Designing a minibinder against a STAS-like protein

An arginine on a loop of the target lies at the center of this site, surrounded by side chains from the binder. The target is a STAS-like domain-containing protein from Alteromonadales, possibly a single domain of it, and the binder has 70 residues.

Target sequence: MTKKIIKVVGWHATPKFRFKSEYEFSGEVFRDDVLVPALRENEHVHVDLTGYNRYGPSFIDEAFANIIRKGIFSPEYLEEHLSYSHEHLPRVVEQIDQKIDKARKEKSKG

Starting binder: GEYRRRRQLRVLRRYIRENPGDPIRAAWLRENYADVTPEGVPVAEALSVLDDMGDSDLDDFYDAIMDALA

Co-folded model of the target and the binder:
Amino acid sequence: MTKKIIKVVGWHATPKFRFKSEYEFSGEVFRDDVLVPALRENEHVHVDLTGYNRYGPSFIDEAFANIIRKGIFSPEYLEEHLSYSHEHLPRVVEQIDQKIDKARKEKSKG
Amino acid sequence: GEYRRRRQLRVLRRYIRENPGDPIRAAWLRENYADVTPEGVPVAEALSVLDDMGDSDLDDFYDAIMDALA
């Protein structure tokens, strides 16, 4: 099993905002340049969010939940092949879970 | 755009400064930002979070406050 660990602060110290047009180190850029390529290349990807505490809801939604809305990976694929953590702020993990669950429910009804 | 963001920020900053103990603002920020103080969100902390919001988050926060005040 190939496993990759992505340390978000290793990519950038202050990731924020939703779109590339707003900020180079936004949720859209993290998804497209870092997370999705890693998921295509490895059997499992773990995203370590430790080291930054001010993740906004649009960053989380764009980086993680929009993978499902855009049809890049299924919710079932992400459940098996993606994990995430924050050593100090368990609510960050809860927020990612909530955003992914919302996108999953939208897809199952539509 | 930039005019909408600037107007929203002006309205929200005034609201935050004039309503330091507002439970609606505190609940929204606690629900959406993992690092905010759980017992309340002081004015300085709320203003700091506001400055870190992109357009999508700012729109959502603005709409939530205006809807609650309506």

That arginine is the target's Arg54. At the start, the binder's Asp35 and Asp52 form salt bridges with it, while Tyr33 and Val49 pack against it. The end of binder helix 2 and the following loop reach the target's Arg91 and Gln95, and the start of helix 4 meets the target's Arg18, Glu22, Pro57 and Ser58.

Every structure here, and every rise or fall in binding, is an estimate from computation, with nothing measured. Each step makes substitutions in the binder and is compared with the baseline, the best design up to that point.

1. What happens when Ala26 goes to Ser in helix 2, with Ala64 to Val and Asp67 to Ala in helix 4? Result: Computed binding goes up. None of these positions holds a steady contact with the target before or after, so the contacts do not explain the gain. An effect on the binder's own fold is possible. All three substitutions enter the baseline.

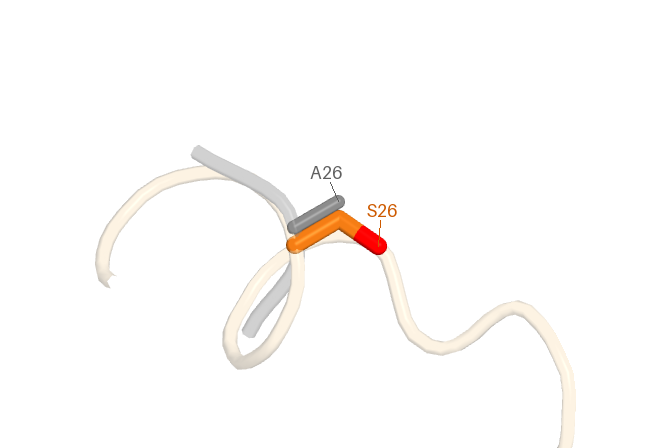
Ala26 to Ser, with the old side chain gray and the new one orange; target residues, blue in the close-ups, are too distant to appear here. Each close-up shows one of several predicted models, with close polar atoms joined by dashes; some don't hold up in repeat predictions, and the text doesn't count them.

2. How does the design respond to Val49 to Ile in helix 3 and Ile65 to Met in helix 4? Result: Computed binding goes down. Ile49 packs against the target's Arg54 as valine does, and position 65 stays off the interface. The binder's Asp35, however, loses its packing and salt bridge with Arg54 and settles against the target's Leu89. The larger Ile49 may disturb the arrangement around the arginine, though its effect cannot be separated from that of Met65.

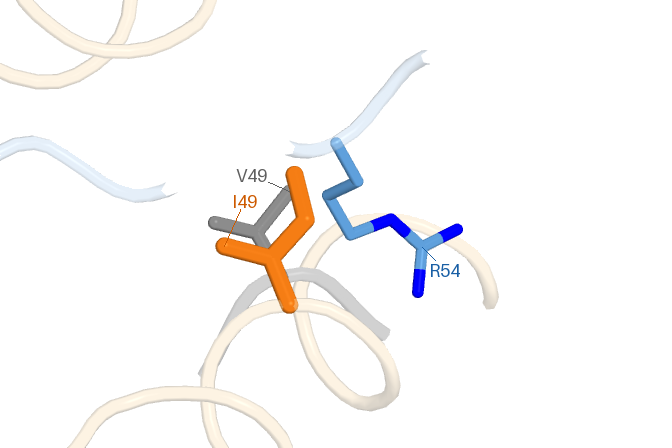
Val49 to Ile, beside the target's Arg54.

3. What follows from Tyr33 to Lys and Ala34 to Gln, in the loop after helix 2? Result: Computed binding drops sharply. Tyr33 lies along the target from Arg54 to Pro57, whereas lysine only grazes Asn53 and Arg54. Gln34 makes new hydrogen bonds to the target's Asn53, Arg54, Tyr55 and Gln95, but the binder's Asp35 loses its salt bridge. The added polar contacts seem a poor trade for that pairing and a broad aromatic ring.

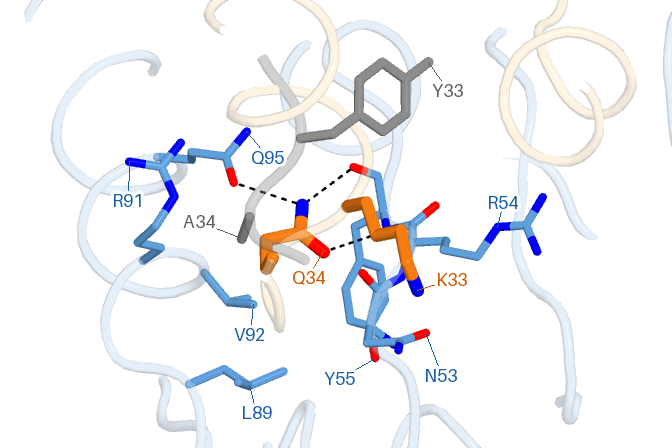
Tyr33 to Lys and Ala34 to Gln, with target residues including Asn53, Arg54, Tyr55, Arg91 and Gln95.

4. What do Asp55 to Glu and Asp57 to Ile do at the start of helix 4? Result: Computed binding goes far down, and the binder has no reliable placement. In the baseline, Asp57 packs on the target's Pro57 and Ser58 and hydrogen-bonds to both the backbone and side chain of Ser58. Isoleucine's side chain cannot make such bonds, a plausible cause. Glu55 also keeps a negative charge at a position near the target's Glu22.

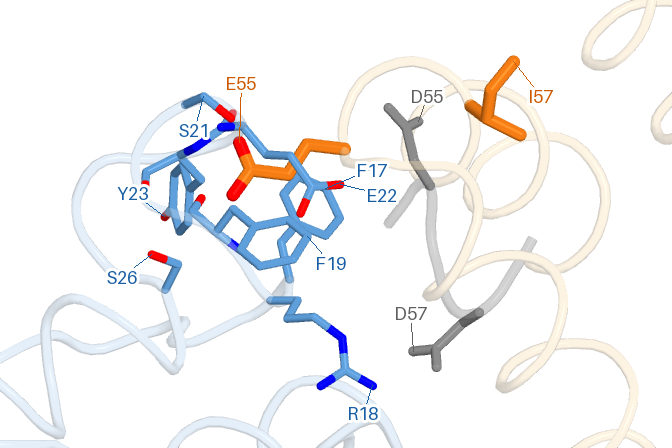
Asp55 to Glu and Asp57 to Ile, laid onto the baseline pose, with the target's Arg18, Phe19 and Glu22.

5. Suppose loop residue Ala34 goes to Leu and Asp57 to Phe: what then? Result: The fall in computed binding is large, and the docking becomes uncertain. Ala34 fits against the target's Arg91 and Val92, where leucine may be too bulky. Phenylalanine removes the carboxylate that bonds to the target's Ser58. Either change could be responsible.

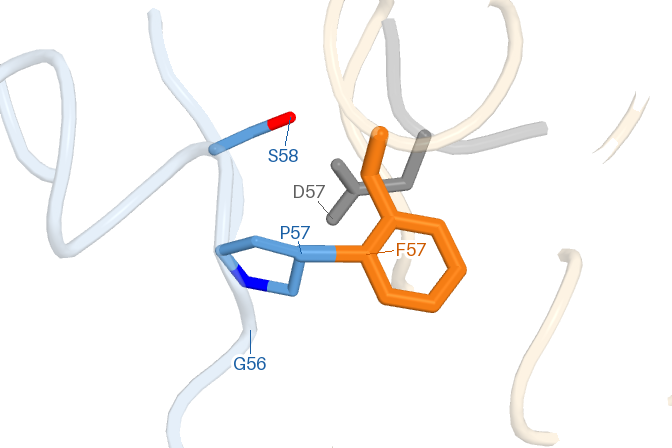
Asp57 to Phe, near the target's Gly56, Pro57 and Ser58.

6. Where do Asp52 to Val in helix 3 and Asp57 to Ser take the design? Result: Computed binding falls steeply, leaving no dependable model of the complex. Valine cannot form Asp52's salt bridge with the target's Arg54. Serine can hydrogen-bond, but it is shorter than aspartate and uncharged, so it may be a poor replacement opposite the target's Ser58.

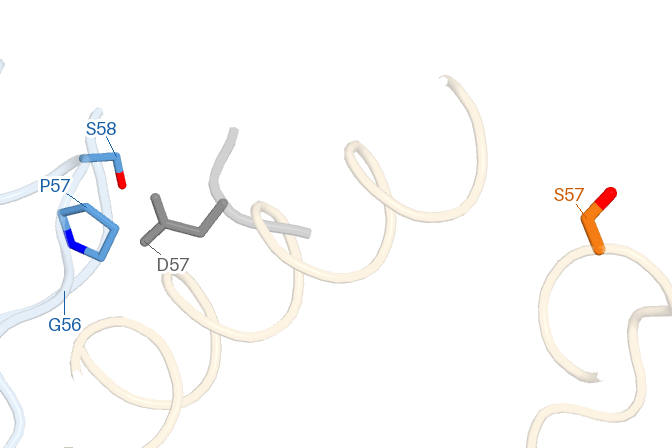
Asp57 to Ser, placed on the baseline pose beside the target's Gly56, Pro57 and Ser58.

7. What is the effect of Arg30 to Lys in helix 2, Met53 to Asn in the loop before helix 4, and Ser56 to Glu? Result: Computed binding is much lower, with no clear pose. In the baseline, Arg30 has a backbone hydrogen bond to the target's Arg91, Met53 brushes its Phe17, and Ser56 packs and hydrogen-bonds against its Arg18. Glutamate might pair with that arginine in principle, but may not fit where serine does. The cause remains unresolved.

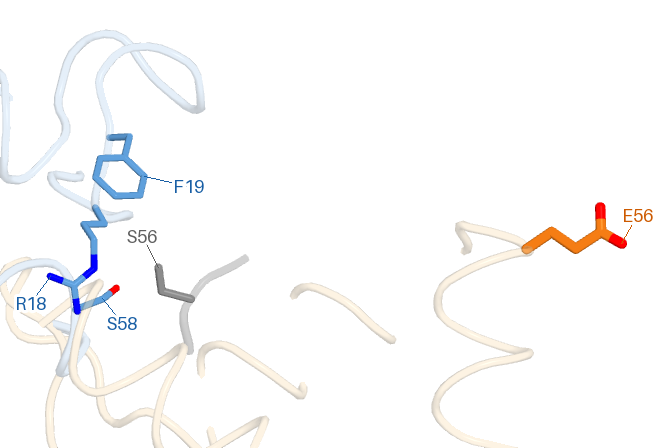
Ser56 to Glu, overlaid on the baseline pose, with the target's Arg18, Phe19 and Ser58.

8. How do Arg30 to Glu, Glu31 to Asp and Ala34 to Ile play out near the target's Arg91? Result: Computed binding goes down a long way. Asp31 gains a salt bridge to Arg91, but positions 30 and 34 lose their backbone hydrogen bonds to it. Ile34 no longer packs on the target's Arg91 and Val92, and the binder's Asp35 lets go of the target's Asn53 and Arg54. The loop appears to shift, perhaps because a branched side chain does not fit alanine's space.

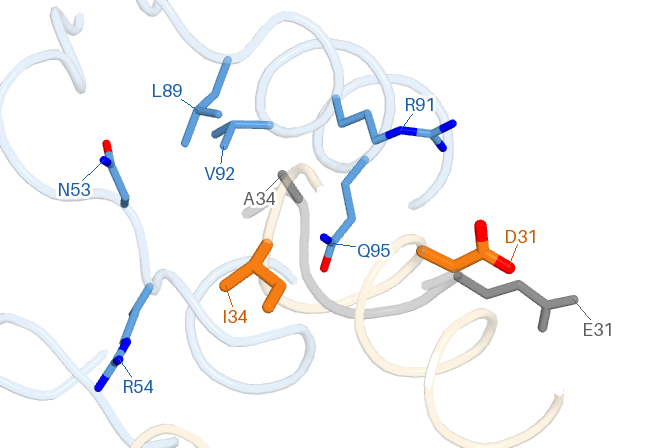
Ala34 to Ile and Glu31 to Asp, with target residues including Asn53, Arg54, Arg91 and Val92.

9. What comes of Arg30 to Tyr together with Gly54 to Glu, just before helix 4? Result: There is a large decrease in computed binding. Tyr30 keeps the backbone bond to the target's Arg91 and adds packing. Glu54 packs on the target's Phe17 and bonds to the backbone of its Arg18, but brings negative charge close to its Glu22. The binder also loses hydrogen bonds from Ser48 to the target's Arg54 and from Asp55 to Glu22. Repulsion and the loss of glycine's flexibility may both contribute.

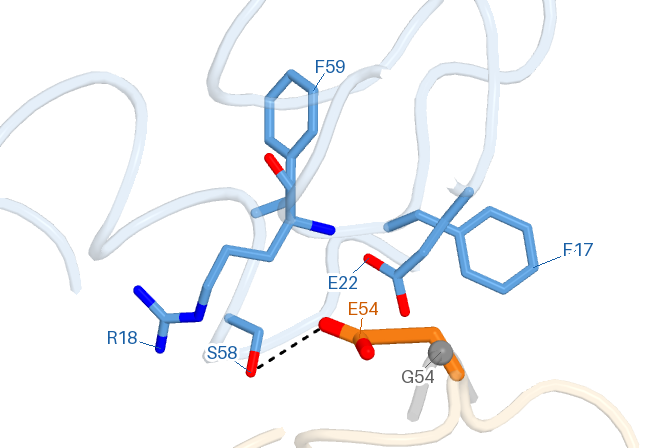
Gly54 to Glu, with target residues including Phe17, Arg18 and Glu22.

10. What if Glu31 goes to Leu, loop residue Val36 to Asp, and Asp55 to Trp? Result: Computed binding sinks well below the baseline. Leu31, like glutamate, hardly meets the target. Asp36 forms a salt bridge with the target's Arg91, and Trp55 packs on its Glu22 without the charge conflict. Yet the binder's Ala34 loses its backbone bond to Arg91 and its packing on the target's Val92. As in step 8, a new salt bridge to Arg91 accompanies a loss of loop contacts that may matter more.

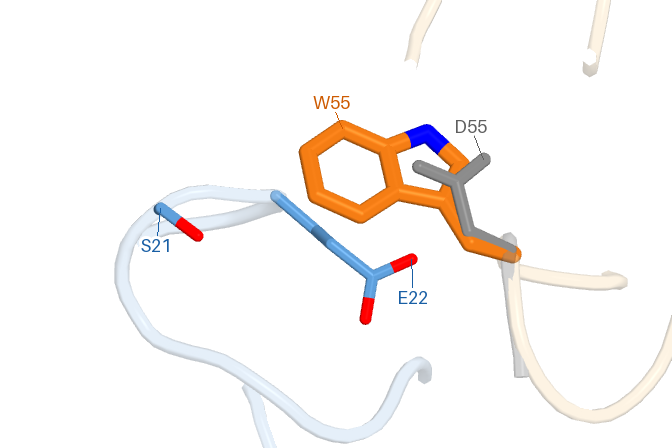
Asp55 to Trp, beside the target's Ser21 and Glu22.

11. How does the binder fare with Asn32 to Leu at the end of helix 2, Ser56 to Arg and Asp57 to Ser? Result: Computed binding goes down heavily, and no trustworthy pose emerges. Asn32 ordinarily packs on the target's Pro57 and has a backbone bond to its Gln95. Arg56 would bring positive charge toward the target's Arg18, and Ser57 again removes the carboxylate facing its Ser58. The individual effects cannot be told apart.

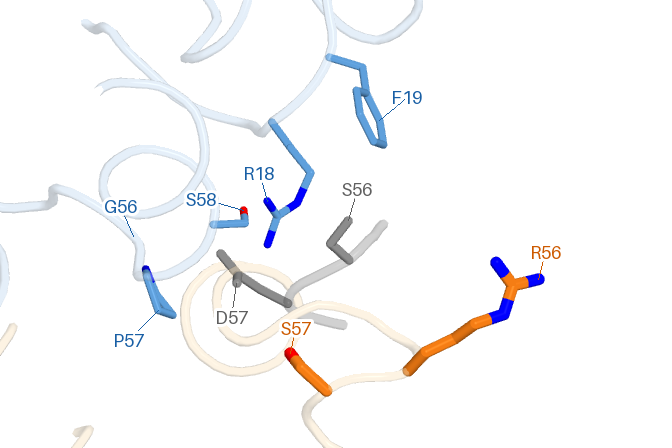
Ser56 to Arg and Asp57 to Ser, set on the baseline pose, with the target's Arg18, Pro57 and Ser58.

12. What happens with amides in helix 4, Asp55 to Asn and Asp57 to Gln? Result: Computed binding declines sharply. Asn55 keeps the backbone bond to the target's Glu22 and removes the like charge. Gln57 still touches the target's Pro57 and bonds to the Ser58 side chain, but loses the packing on Ser58 and the bond to its backbone. A carboxylate is a strong acceptor for a backbone NH, which suggests that position 57 is the costlier change.

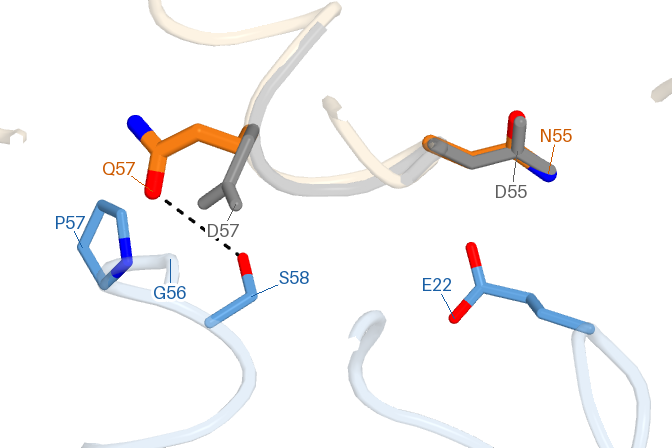
Asp55 to Asn and Asp57 to Gln, with the target's Glu22, Gly56, Pro57 and Ser58.

13. And what of Asp52 to Met with Asp57 to Glu? Result: Computed binding goes down. Glu57 reproduces aspartate's contacts with the target's Pro57 and Ser58, including the bond to the backbone. Met52 packs against the target's Arg54 but cannot form a salt bridge, and the binder's Ser48 loses its hydrogen bonding to that arginine. The loss probably arises around Arg54, although neither substitution is tested alone.

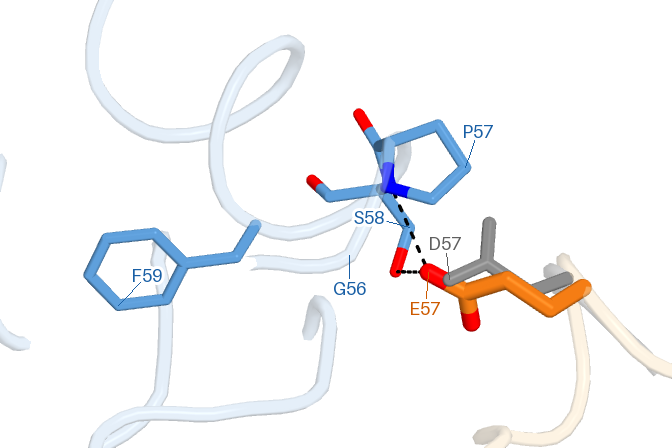
Asp57 to Glu, with the target's Gly56, Pro57, Ser58 and Phe59.

14. What do the chemically similar replacements Tyr33 to Phe, Val49 to Leu and Asp57 to Asn produce? Result: They bring a large drop in computed binding and leave the placement in doubt. Phenylalanine removes a hydroxyl from the ring that lies along the target's loop, leucine reshapes a contact with its Arg54, and asparagine removes the charge opposite its Ser58. Since Asn is about the size of Asp, the result is consistent with a need for charge at 57, without proving it.

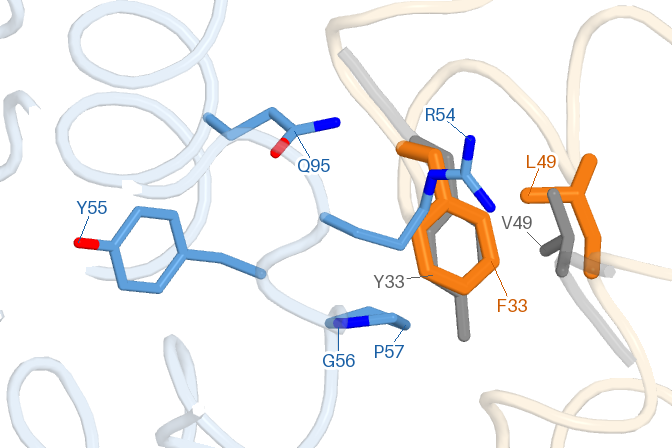
Tyr33 to Phe and Val49 to Leu, with the target's Arg54, Tyr55, Gly56, Pro57 and Gln95.

15. What is the outcome of Arg30 to Ser, Asp55 to Gly and Asp57 to Tyr? Result: Computed binding is far lower, and the model settles on no convincing arrangement. The baseline bonds from Arg30 to the target's Arg91 and from Asp55 to its Glu22 use the backbone, so they could survive in principle. Glycine may loosen the start of helix 4, however, and tyrosine puts a bulky neutral ring where the carboxylate meets the target's Ser58.

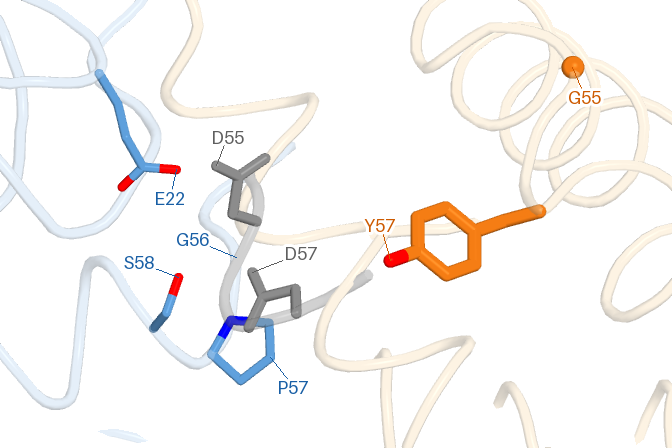
Asp55 to Gly and Asp57 to Tyr, laid onto the baseline pose, with the target's Glu22, Pro57 and Ser58.

16. How do Arg25 to Ser in helix 2 and Gly40 to Thr in the following loop affect the design? Result: Computed binding goes up. Neither position makes a lasting contact with the target in either form, so the interface offers no explanation. Threonine could restrain the loop more than glycine does, but that is conjecture. Both substitutions join the baseline.

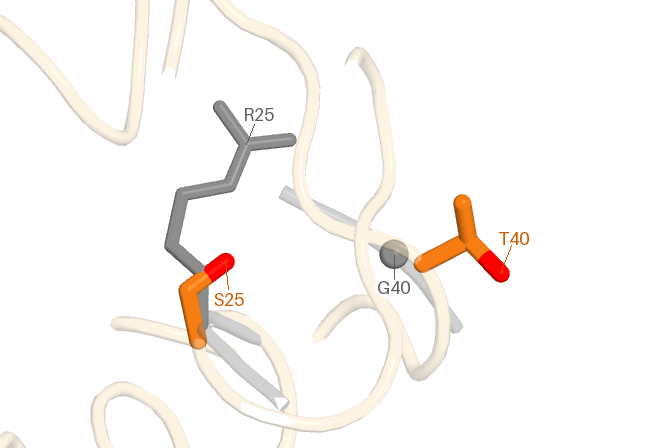
Arg25 to Ser and Gly40 to Thr, with no target residue near enough to draw.

17. What follows from Glu31 to Arg, Val36 to Phe and Asp52 to Ser? Result: Computed binding falls far below the new baseline. Arg31 gains a backbone hydrogen bond to the target's Gln95, while Phe36 loses the one that valine now makes to its Arg91. Ser52 gives up both packing and salt bridge with the target's Arg54 and only skims its Lys16 and Phe17. Weaker holds on both arginines are a likely explanation.

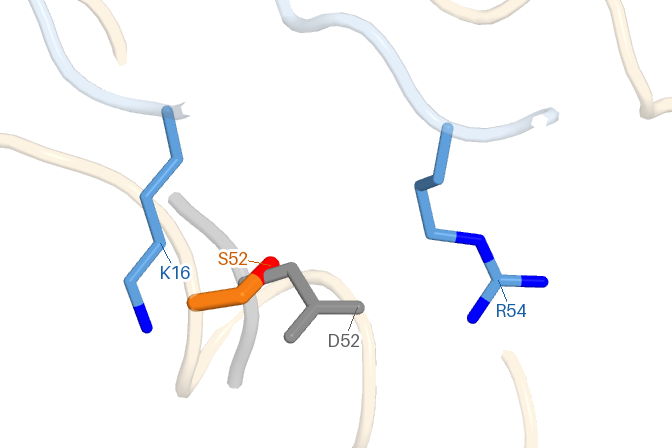
Asp52 to Ser, with the target's Lys16 and Arg54.

18. What if Asp52 goes to Glu, Met53 to Ile and Ser56 to Leu? Result: Computed binding drops steeply, with no credible pose to inspect. Glu52 retains the charge that pairs with the target's Arg54 but carries it farther out. Ile53 alters a glancing contact with the target's Phe17, and Leu56 lacks the hydroxyl that bonds to its Arg18. Any of these might contribute.

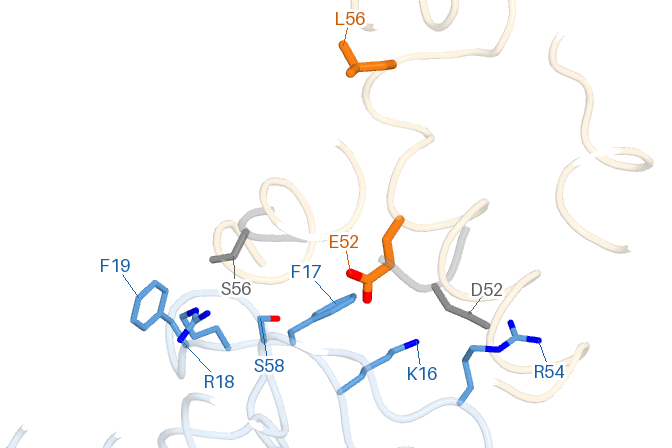
Asp52 to Glu and Ser56 to Leu, placed on the baseline pose, with target residues including Lys16, Phe17, Arg18 and Arg54.

19. How does helix 3 behave with Val49 to Gln and Asp52 to Glu? Result: Computed binding goes down by a wide margin. Gln49 still packs on the target's Arg54, but Glu52 barely reaches it and forms no salt bridge. The binder's Tyr33 and Asp35 also stop packing against that arginine. The geometry of this cluster appears to matter as well as its charge.

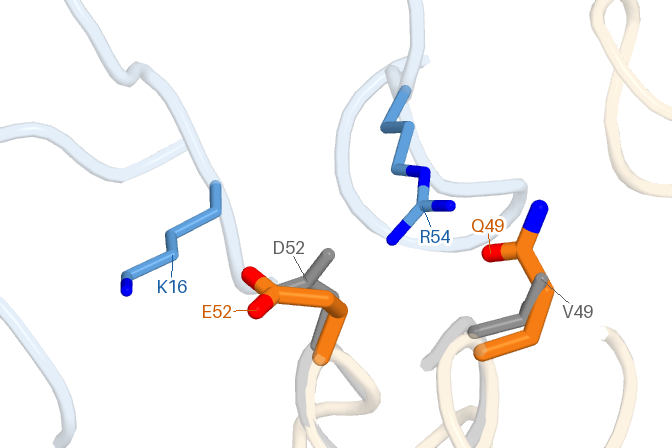
Val49 to Gln and Asp52 to Glu, with the target's Lys16 and Arg54.

The best design overall is the baseline from step 16, which carries Arg25 to Ser, Ala26 to Ser, Gly40 to Thr, Ala64 to Val and Asp67 to Ala. Its computed binding is far above that of the start, and its interface is predicted with confidence, although none of these positions steadily touches the target.

Final binder: GEYRRRRQLRVLRRYIRENPGDPISSAWLRENYADVTPETVPVAEALSVLDDMGDSDLDDFYDVIMAALA

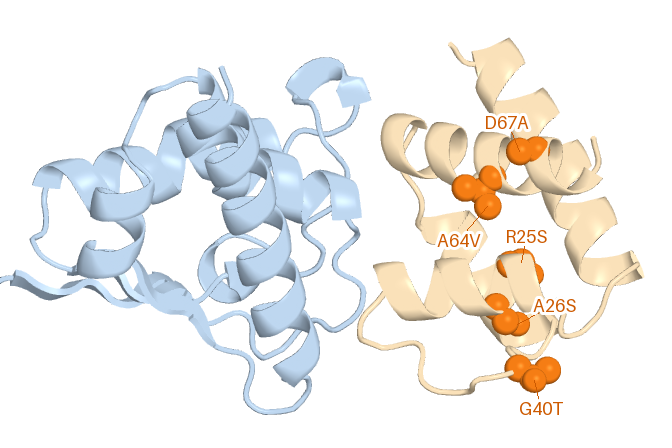
The whole final complex, with the target pale blue, the binder pale orange and the side chains that differ from the start as orange spheres.

What does this target want from a binder? Because substitutions always come in groups, the preferences at single positions are inferences. Around the target's Arg54, the predictions favor short acidic side chains at binder positions 35 and 52, a compact valine at 49, and a tyrosine at 33 that extends along the target to Pro57. Against the target's Arg91 and Val92, they favor a small alanine at 34, with backbone hydrogen bonds to Arg91 from positions 30, 33, 34 and 36. At the start of helix 4, they favor serine at 56 for the target's Arg18 and a carboxylate at 57 for its Ser58. Aspartate is the choice there, though glutamate can make the same contacts.

The predictions argue against bulk at binder position 34, a neutral residue at 57, a longer or uncharged residue at 52, and more negative charge near the target's Glu22. They also disfavor new salt bridges that come at the expense of the loop's existing contacts. The computed gains come from keeping the interface residues and varying positions away from the target.